User: How does this 71-residue minibinder sit on its target, a tail fiber assembly protein from Serratia?

Starting binder: GRYNFAPLFSEEMKDKDPPEVMRLLLEKLDEVSDDEELQRKFSRAFSQFKEAFENDKDAFHDFAGAIILEQ

Target: MKHLKKLKQYIPDNPALGVTVSYLCDEDGNDWYEKQKEFSPATVKIAYNKNGVVVAVSNDVSMLWPINLSVVELSLNEIPSNLSDSGDWVFDGLMLISRKYTDDECRNKAEKKKAQLIEDAYYLMKPLELADKHQMSTAEEKQKLVELEKYVVSLSRLETSSDQNIEWPVAP

Co-folded model of the target and the binder:
Amino acid sequence: MKHLKKLKQYIPDNPALGVTVSYLCDEDGNDWYEKQKEFSPATVKIAYNKNGVVVAVSNDVSMLWPINLSVVELSLNEIPSNLSDSGDWVFDGLMLISRKYTDDECRNKAEKKKAQLIEDAYYLMKPLELADKHQMSTAEEKQKLVELEKYVVSLSRLETSSDQNIEWPVAP
Amino acid sequence: GRYNFAPLFSEEMKDKDPPEVMRLLLEKLDEVSDDEELQRKFSRAFSQFKEAFENDKDAFHDFAGAIILEQ
Repeated sequence: MKHLKKLKQYIPDNPALGVTVSYLCDEDGNDWYEKQKEFSPATVKIAYNKNGVVVAVSNDVSMLWPINLSVVELSLNEIPSNLSDSGDWVFDGLMLISRKYTDDECRNKAEKKKAQLIEDAYYLMKPLELADKHQMSTAEEKQKLVELEKYVVSLSRLETSSDQNIEWPVAP
Repeated sequence: GRYNFAPLFSEEMKDKDPPEVMRLLLEKLDEVSDDEELQRKFSRAFSQFKEAFENDKDAFHDFAGAIILEQ
């Protein structure tokens, strides 16, 4: 298992890729471009921050620019099926675990998601509302507008006390 | 909210070569390196840049444009 900790920008004594290239090294002084070669193509690479929160996931280590992050490779057997870079996962030094949120953090996440979904719906509704105002709506457009209106009402009435227990309406 | 990278790209940067734009972006990341949401957004942008580069050898010129369009 390859694991590079606390990568940071540095200026190498002998810049192998030239002086116009940005370089990173880990806390032990290992160069990022050289160490990339030691990662297996068959593993998943996880970049995580100082709090252990997973911020990037890739099968190809070269797709990462892990400045101020750490990188670890894990075998497919060690990867949760729903692993993502959403901020919901933590590397604890041994394995990936689900992130624990406080009740306040869960509420804030839910409120932000609700606001974004309503904003997205309003964006889709605006052309449909204009078409209806100017008597240009097709039957399909009128139906879509009704579905979006009901969706927004459902969103507005959601109780957001915890992200884990919310049944989010499906966008039409 | 999406991160707006426009404050990192002034009128002065419109004509700069992609390597110089990348250097300036990386300098700004040091200022916000502890911001978890920015860390994730930058990682996605870098991955998109790498994917574009693999499909087009001149894609580095498009990297700054891709960041601006995400706004």

Model: It rests mainly on its second helix. Binder Phe42, Phe46 and Lys50 cover the target stretch from Ser62 to Trp65, while binder Asp34, Glu36 and Arg44 form salt bridges with target Lys50, Arg99 and Asp85, respectively. All structures and binding effects here are computed, not measured.

User: With that as the template, what does F63P do?

Model: F63P is predicted to stabilize the complex, and this candidate becomes the template. Neither Phe63 nor Pro63, in binder helix 3, keeps a steady target contact. Proline restricts the backbone and the pose shifts, so the benefit may be indirect.

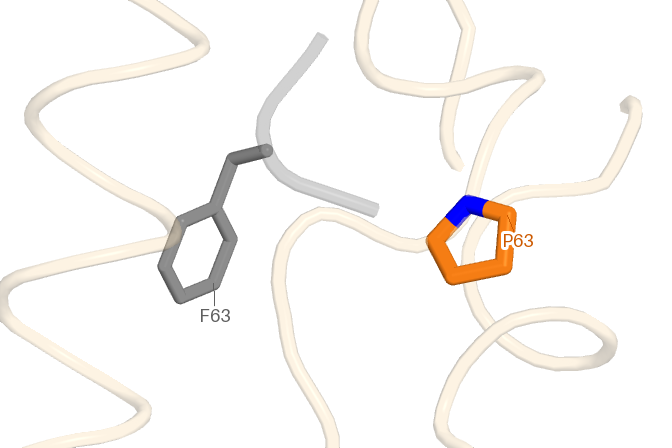
F63P, with the old side chain gray and the new one orange; target residues, blue in close-ups, are too distant to appear here. The close-ups each come from a single predicted structure, whose polar contacts are dashed; the discussion ignores those that don't recur across predictions.

User: What about K50E?

Model: Predicted affinity decreases sharply with K50E. Lys50, in binder helix 2, hydrogen-bonds to target Ser62 and lies against Met63; with glutamate, the binder cannot be placed reliably. The shorter, negative side chain probably cannot replace lysine as a hydrogen-bond donor.

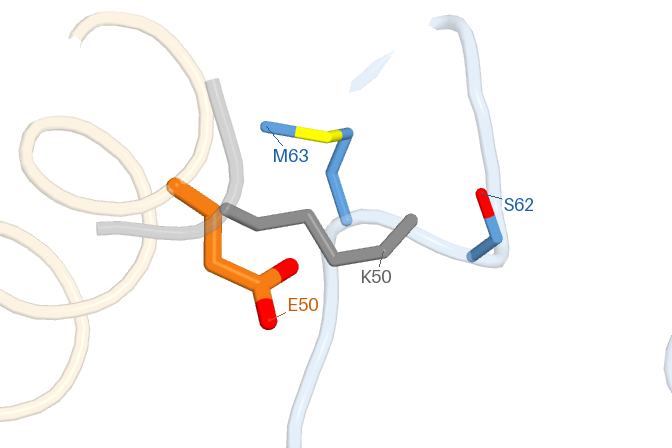
K50E beside target Ser62 and Met63.

User: And E20Y?

Model: E20Y leaves predicted affinity about the same, so the template stays. Glu20 in binder helix 1 rests against target Thr20, whereas tyrosine finds no lasting partner, suggesting that this contact is dispensable.

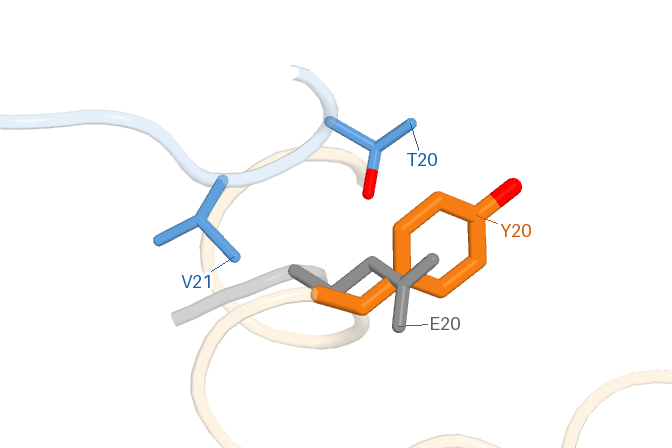
E20Y beside target Thr20 and Val21.

User: How does E31D fare?

Model: E31D is expected to neither help nor hurt. It shortens a side chain in binder helix 1 while keeping its charge, and neither version consistently touches the target.

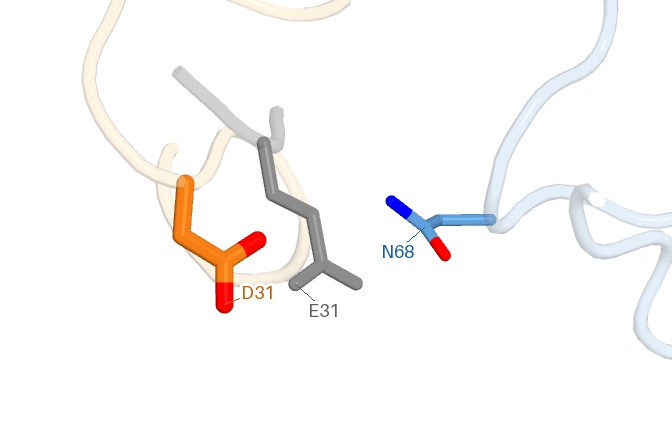
E31D with target Asn68.

User: What happens with K50R?

Model: The K50R candidate is predicted to bind about as well, and the template keeps lysine. Although the pose shifts, arginine preserves the hydrogen bonds to target Ser62 and the packing against Ser62 and Met63. Set beside glutamate's result, this suggests the site suits a long, positive hydrogen-bond donor.

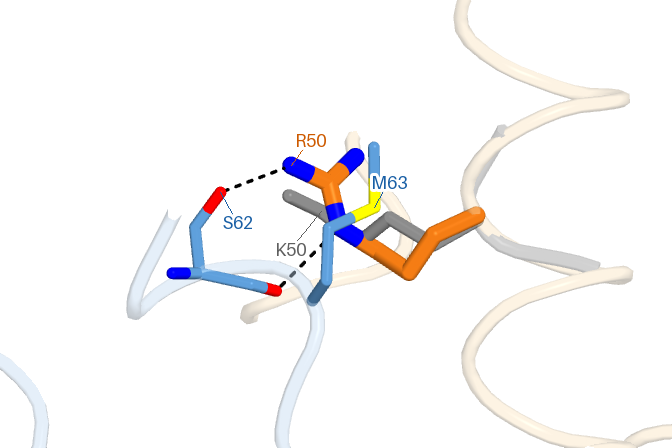
K50R beside target Ser62 and Met63.

User: What does L26Q do?

Model: Predicted affinity increases with L26Q, which joins the template. Leu26 in binder helix 1 only grazes the target, whereas glutamine's amide hydrogen-bonds to target Gln9. In the shifted pose, binder Ala64 gains a backbone-to-backbone hydrogen bond with target Ser22 and packs against Trp65, while binder Lys50 loses its bond to the target Ser62 backbone. The gain may reflect this reseating as well as the new polar contact.

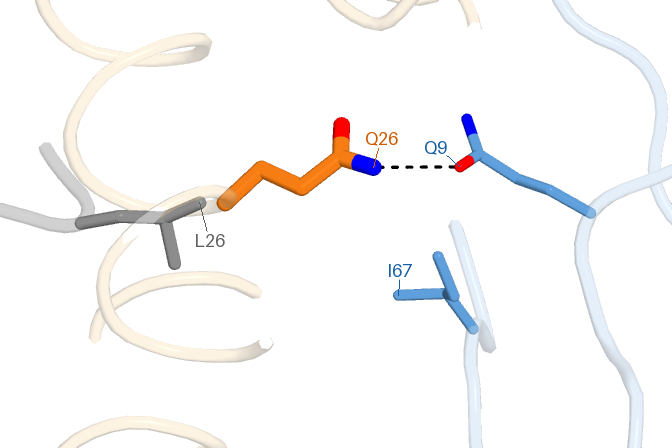
L26Q with target Gln9 and Ile67.

User: And the mutation E54Q?

Model: E54Q is expected to hurt. Glu54 in binder helix 2 brushes target Met63, and glutamine only skims Asp60, Ser62 and Met63. Removing a negative charge near target Asp60 might seem useful, but the pose moves and binder Ala64 loses its hold on target Ser22 and Trp65, a possible cause of the decline.

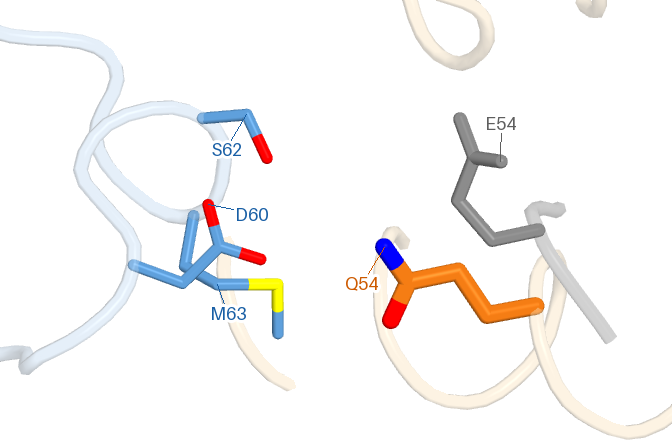
E54Q near target Asp60, Ser62 and Met63.

User: How about I67L?

Model: I67L is predicted to destabilize the complex. Ile67 in binder helix 3 makes backbone hydrogen bonds to target Gln9 and Ser22 and leans on Trp65. Leucine keeps none of this, and binder Ala64 also loses its contacts. Fresh packing by binder Gln26, Leu29 and Ser33 apparently cannot compensate. Isoleucine's branching near the backbone may matter for the fit.

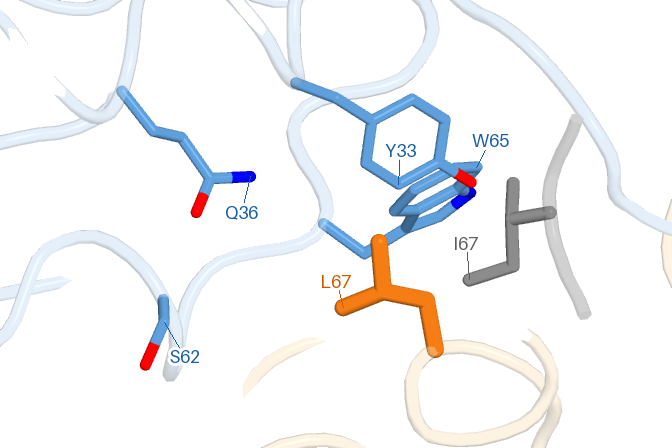
I67L with target Tyr33, Gln36, Ser62 and Trp65.

User: And I67Y at the same position?

Model: The I67Y candidate is predicted to bind worse. Tyrosine settles against target Val21 in place of isoleucine's contacts. Binder Gln26 and Lys50 gain hydrogen bonds, but Ala64 again parts from target Ser22 and Trp65. As with leucine, a different shape seems to disturb how helix 3 sits.

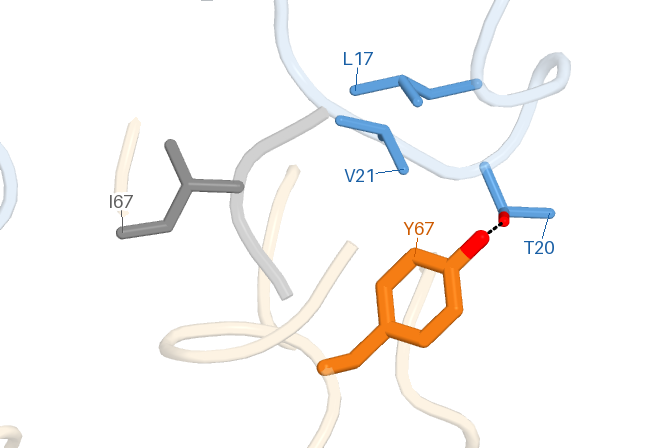
I67Y with target Leu17, Thr20 and Val21.

User: What comes of I68M?

Model: Predicted affinity decreases with I68M. Ile68 in binder helix 3 lightly touches target Gln9 and Ser22, while methionine has no stable contact. Binder Lys50 gains bonds to target Ser62, but binder Ala64 and Ile67 both leave target Trp65, so Ile68 may help position its neighbors.

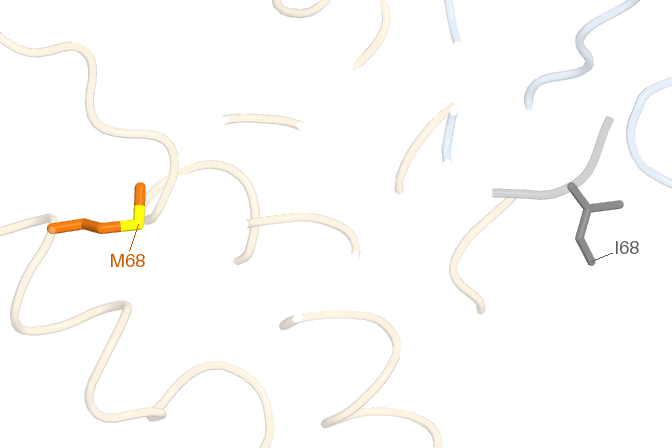
I68M, with no target residue near enough to draw.

User: What about A64N?

Model: A64N is expected to hurt. Ala64 in binder helix 3 nestles against target Val21 and Trp65 and pairs its backbone with Ser22. Asparagine merely grazes target Tyr33, and binder Ile67 comes off target Trp65. The larger, polar side chain probably prevents a close approach.

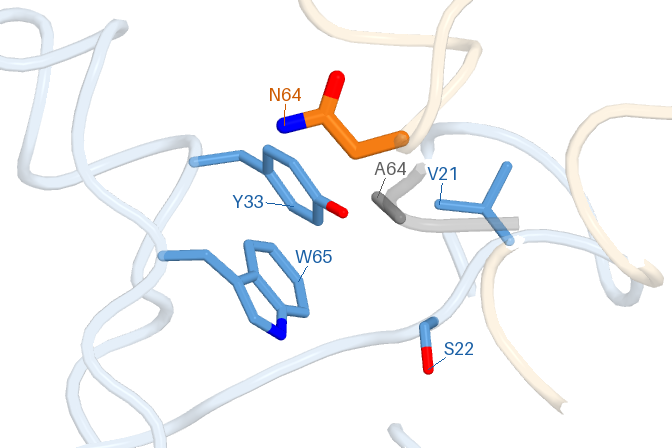
A64N among target Val21, Ser22, Tyr33 and Trp65.

User: And A64E?

Model: A64E is predicted to destabilize the complex. Glutamate gives up alanine's packing and backbone bond without finding a steady partner. As with asparagine, binder Gln26 and Lys50 gain hydrogen bonds in a shifted pose, apparently too little to replace a small, nonpolar residue's fit.

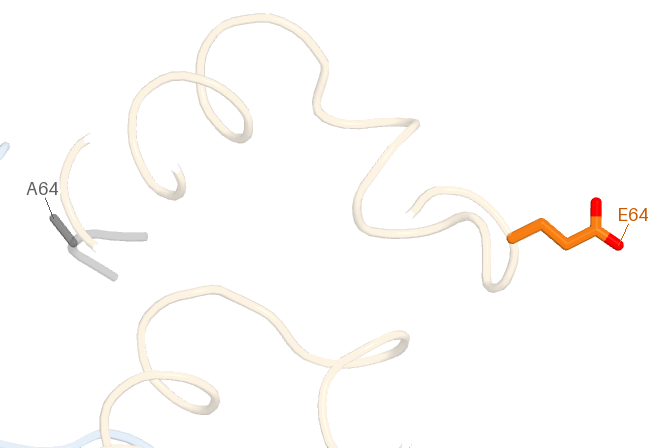
A64E, with no target residue within drawing range.

User: What does F46A do?

Model: With F46A, the binder is predicted to bind far worse. Phe46 in binder helix 2 lays its ring against target Met63, Leu64 and Trp65. With only alanine's methyl group there, no dependable pose emerges, suggesting that the ring is a hydrophobic anchor.

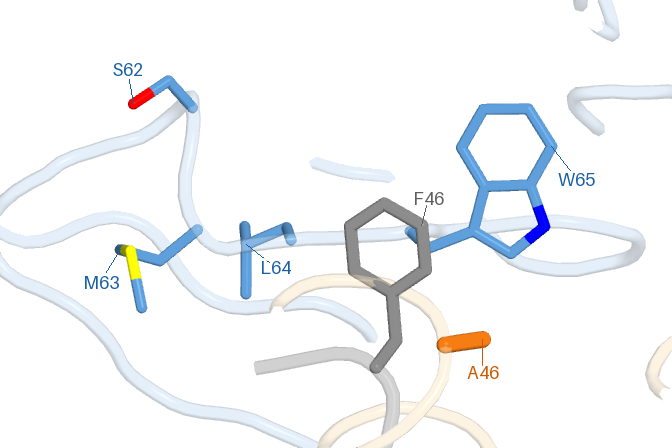
F46A beside target Ser62, Met63, Leu64 and Trp65.

User: How does D30A fare?

Model: D30A is expected to help and enters the template. Asp30 in binder helix 1 has no steady contact, while alanine just reaches target Ile67 and Asn68. As the pose shifts, binder Gln26 and Leu29 settle on target Trp65, and binder Ser33 on target Asn68. In exchange, binder Gln26 and Gln39 lose their hydrogen bonds to target Gln9 and Asn49, and binder Phe42 leaves target Trp65. Removing the carboxylate may let helix 1 lie closer to this largely nonpolar surface.

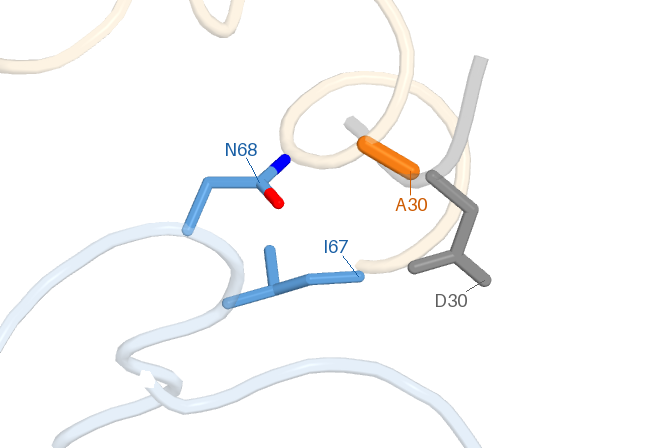
D30A near target Ile67 and Asn68.

User: What about Y3K?

Model: Predicted affinity is essentially unchanged by Y3K, which is not kept. Neither tyrosine nor lysine at this binder loop position engages the target steadily.

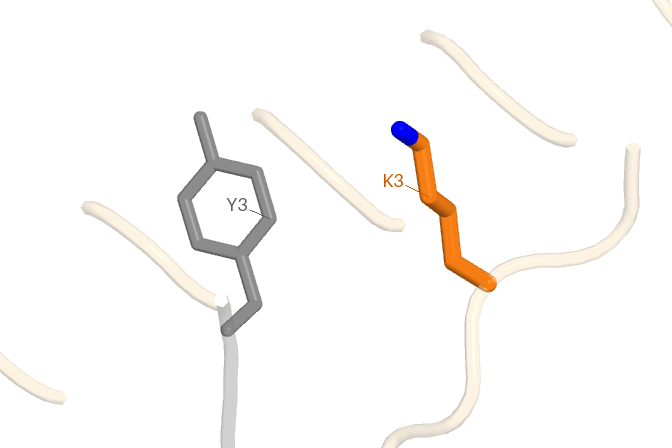
Y3K, with no target residue close enough to show.

User: And Q39S?

Model: Q39S is expected to make little difference, so the template stands. Gln39 in binder helix 2 now only skims target Asn49, Val55, Asn68 and Leu69. Serine still brushes Val55, and binder Ser33 gains a hydrogen bond to target Asn68, so little seems to depend on the longer side chain.

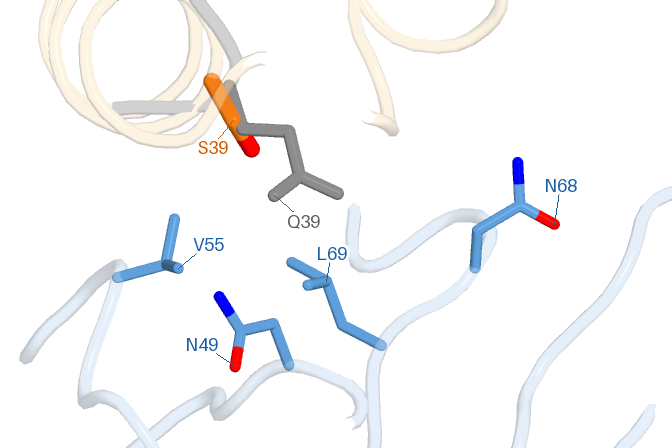
Q39S with target Asn49, Val55, Asn68 and Leu69.

User: Which candidate is best overall?

Model: The one carrying F63P, L26Q and D30A, which is predicted to bind far better than the start.

Its sequence: GRYNFAPLFSEEMKDKDPPEVMRLLQEKLAEVSDDEELQRKFSRAFSQFKEAFENDKDAFHDPAGAIILEQ

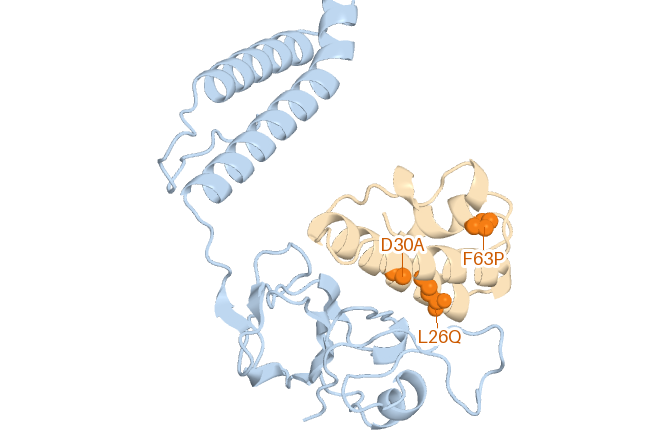
The whole final complex, with the target pale blue, the binder pale orange and the side chains changed by F63P, L26Q and D30A as orange spheres.

User: What does this target want from a binder?

Model: The predictions favor covering target Ser62 to Trp65 with a large hydrophobic side chain like binder Phe46 and a lysine or arginine at binder position 50. Binder Ser47 and Glu51 add contact with target Met63, and binder Gln26 and Leu29 with target Trp65. Nearby, binder Arg40 lies on target Val55, Ser86 and Gly87, and charges match: binder Asp34, Glu36, Glu37 and Arg44 pair with target Lys50, Arg99, Lys112 and Asp85, respectively, though no mutation tests these.

In the binder, they also favor a small, uncharged Ala30, Pro63, and keeping Glu54, Ala64, Ile67 and Ile68, although none is among the final design's main contacts. The changes to avoid most are a negative charge at binder position 50 and shrinking Phe46 to alanine, followed by larger polar residues at 64 and reshaped side chains at 67 or 68.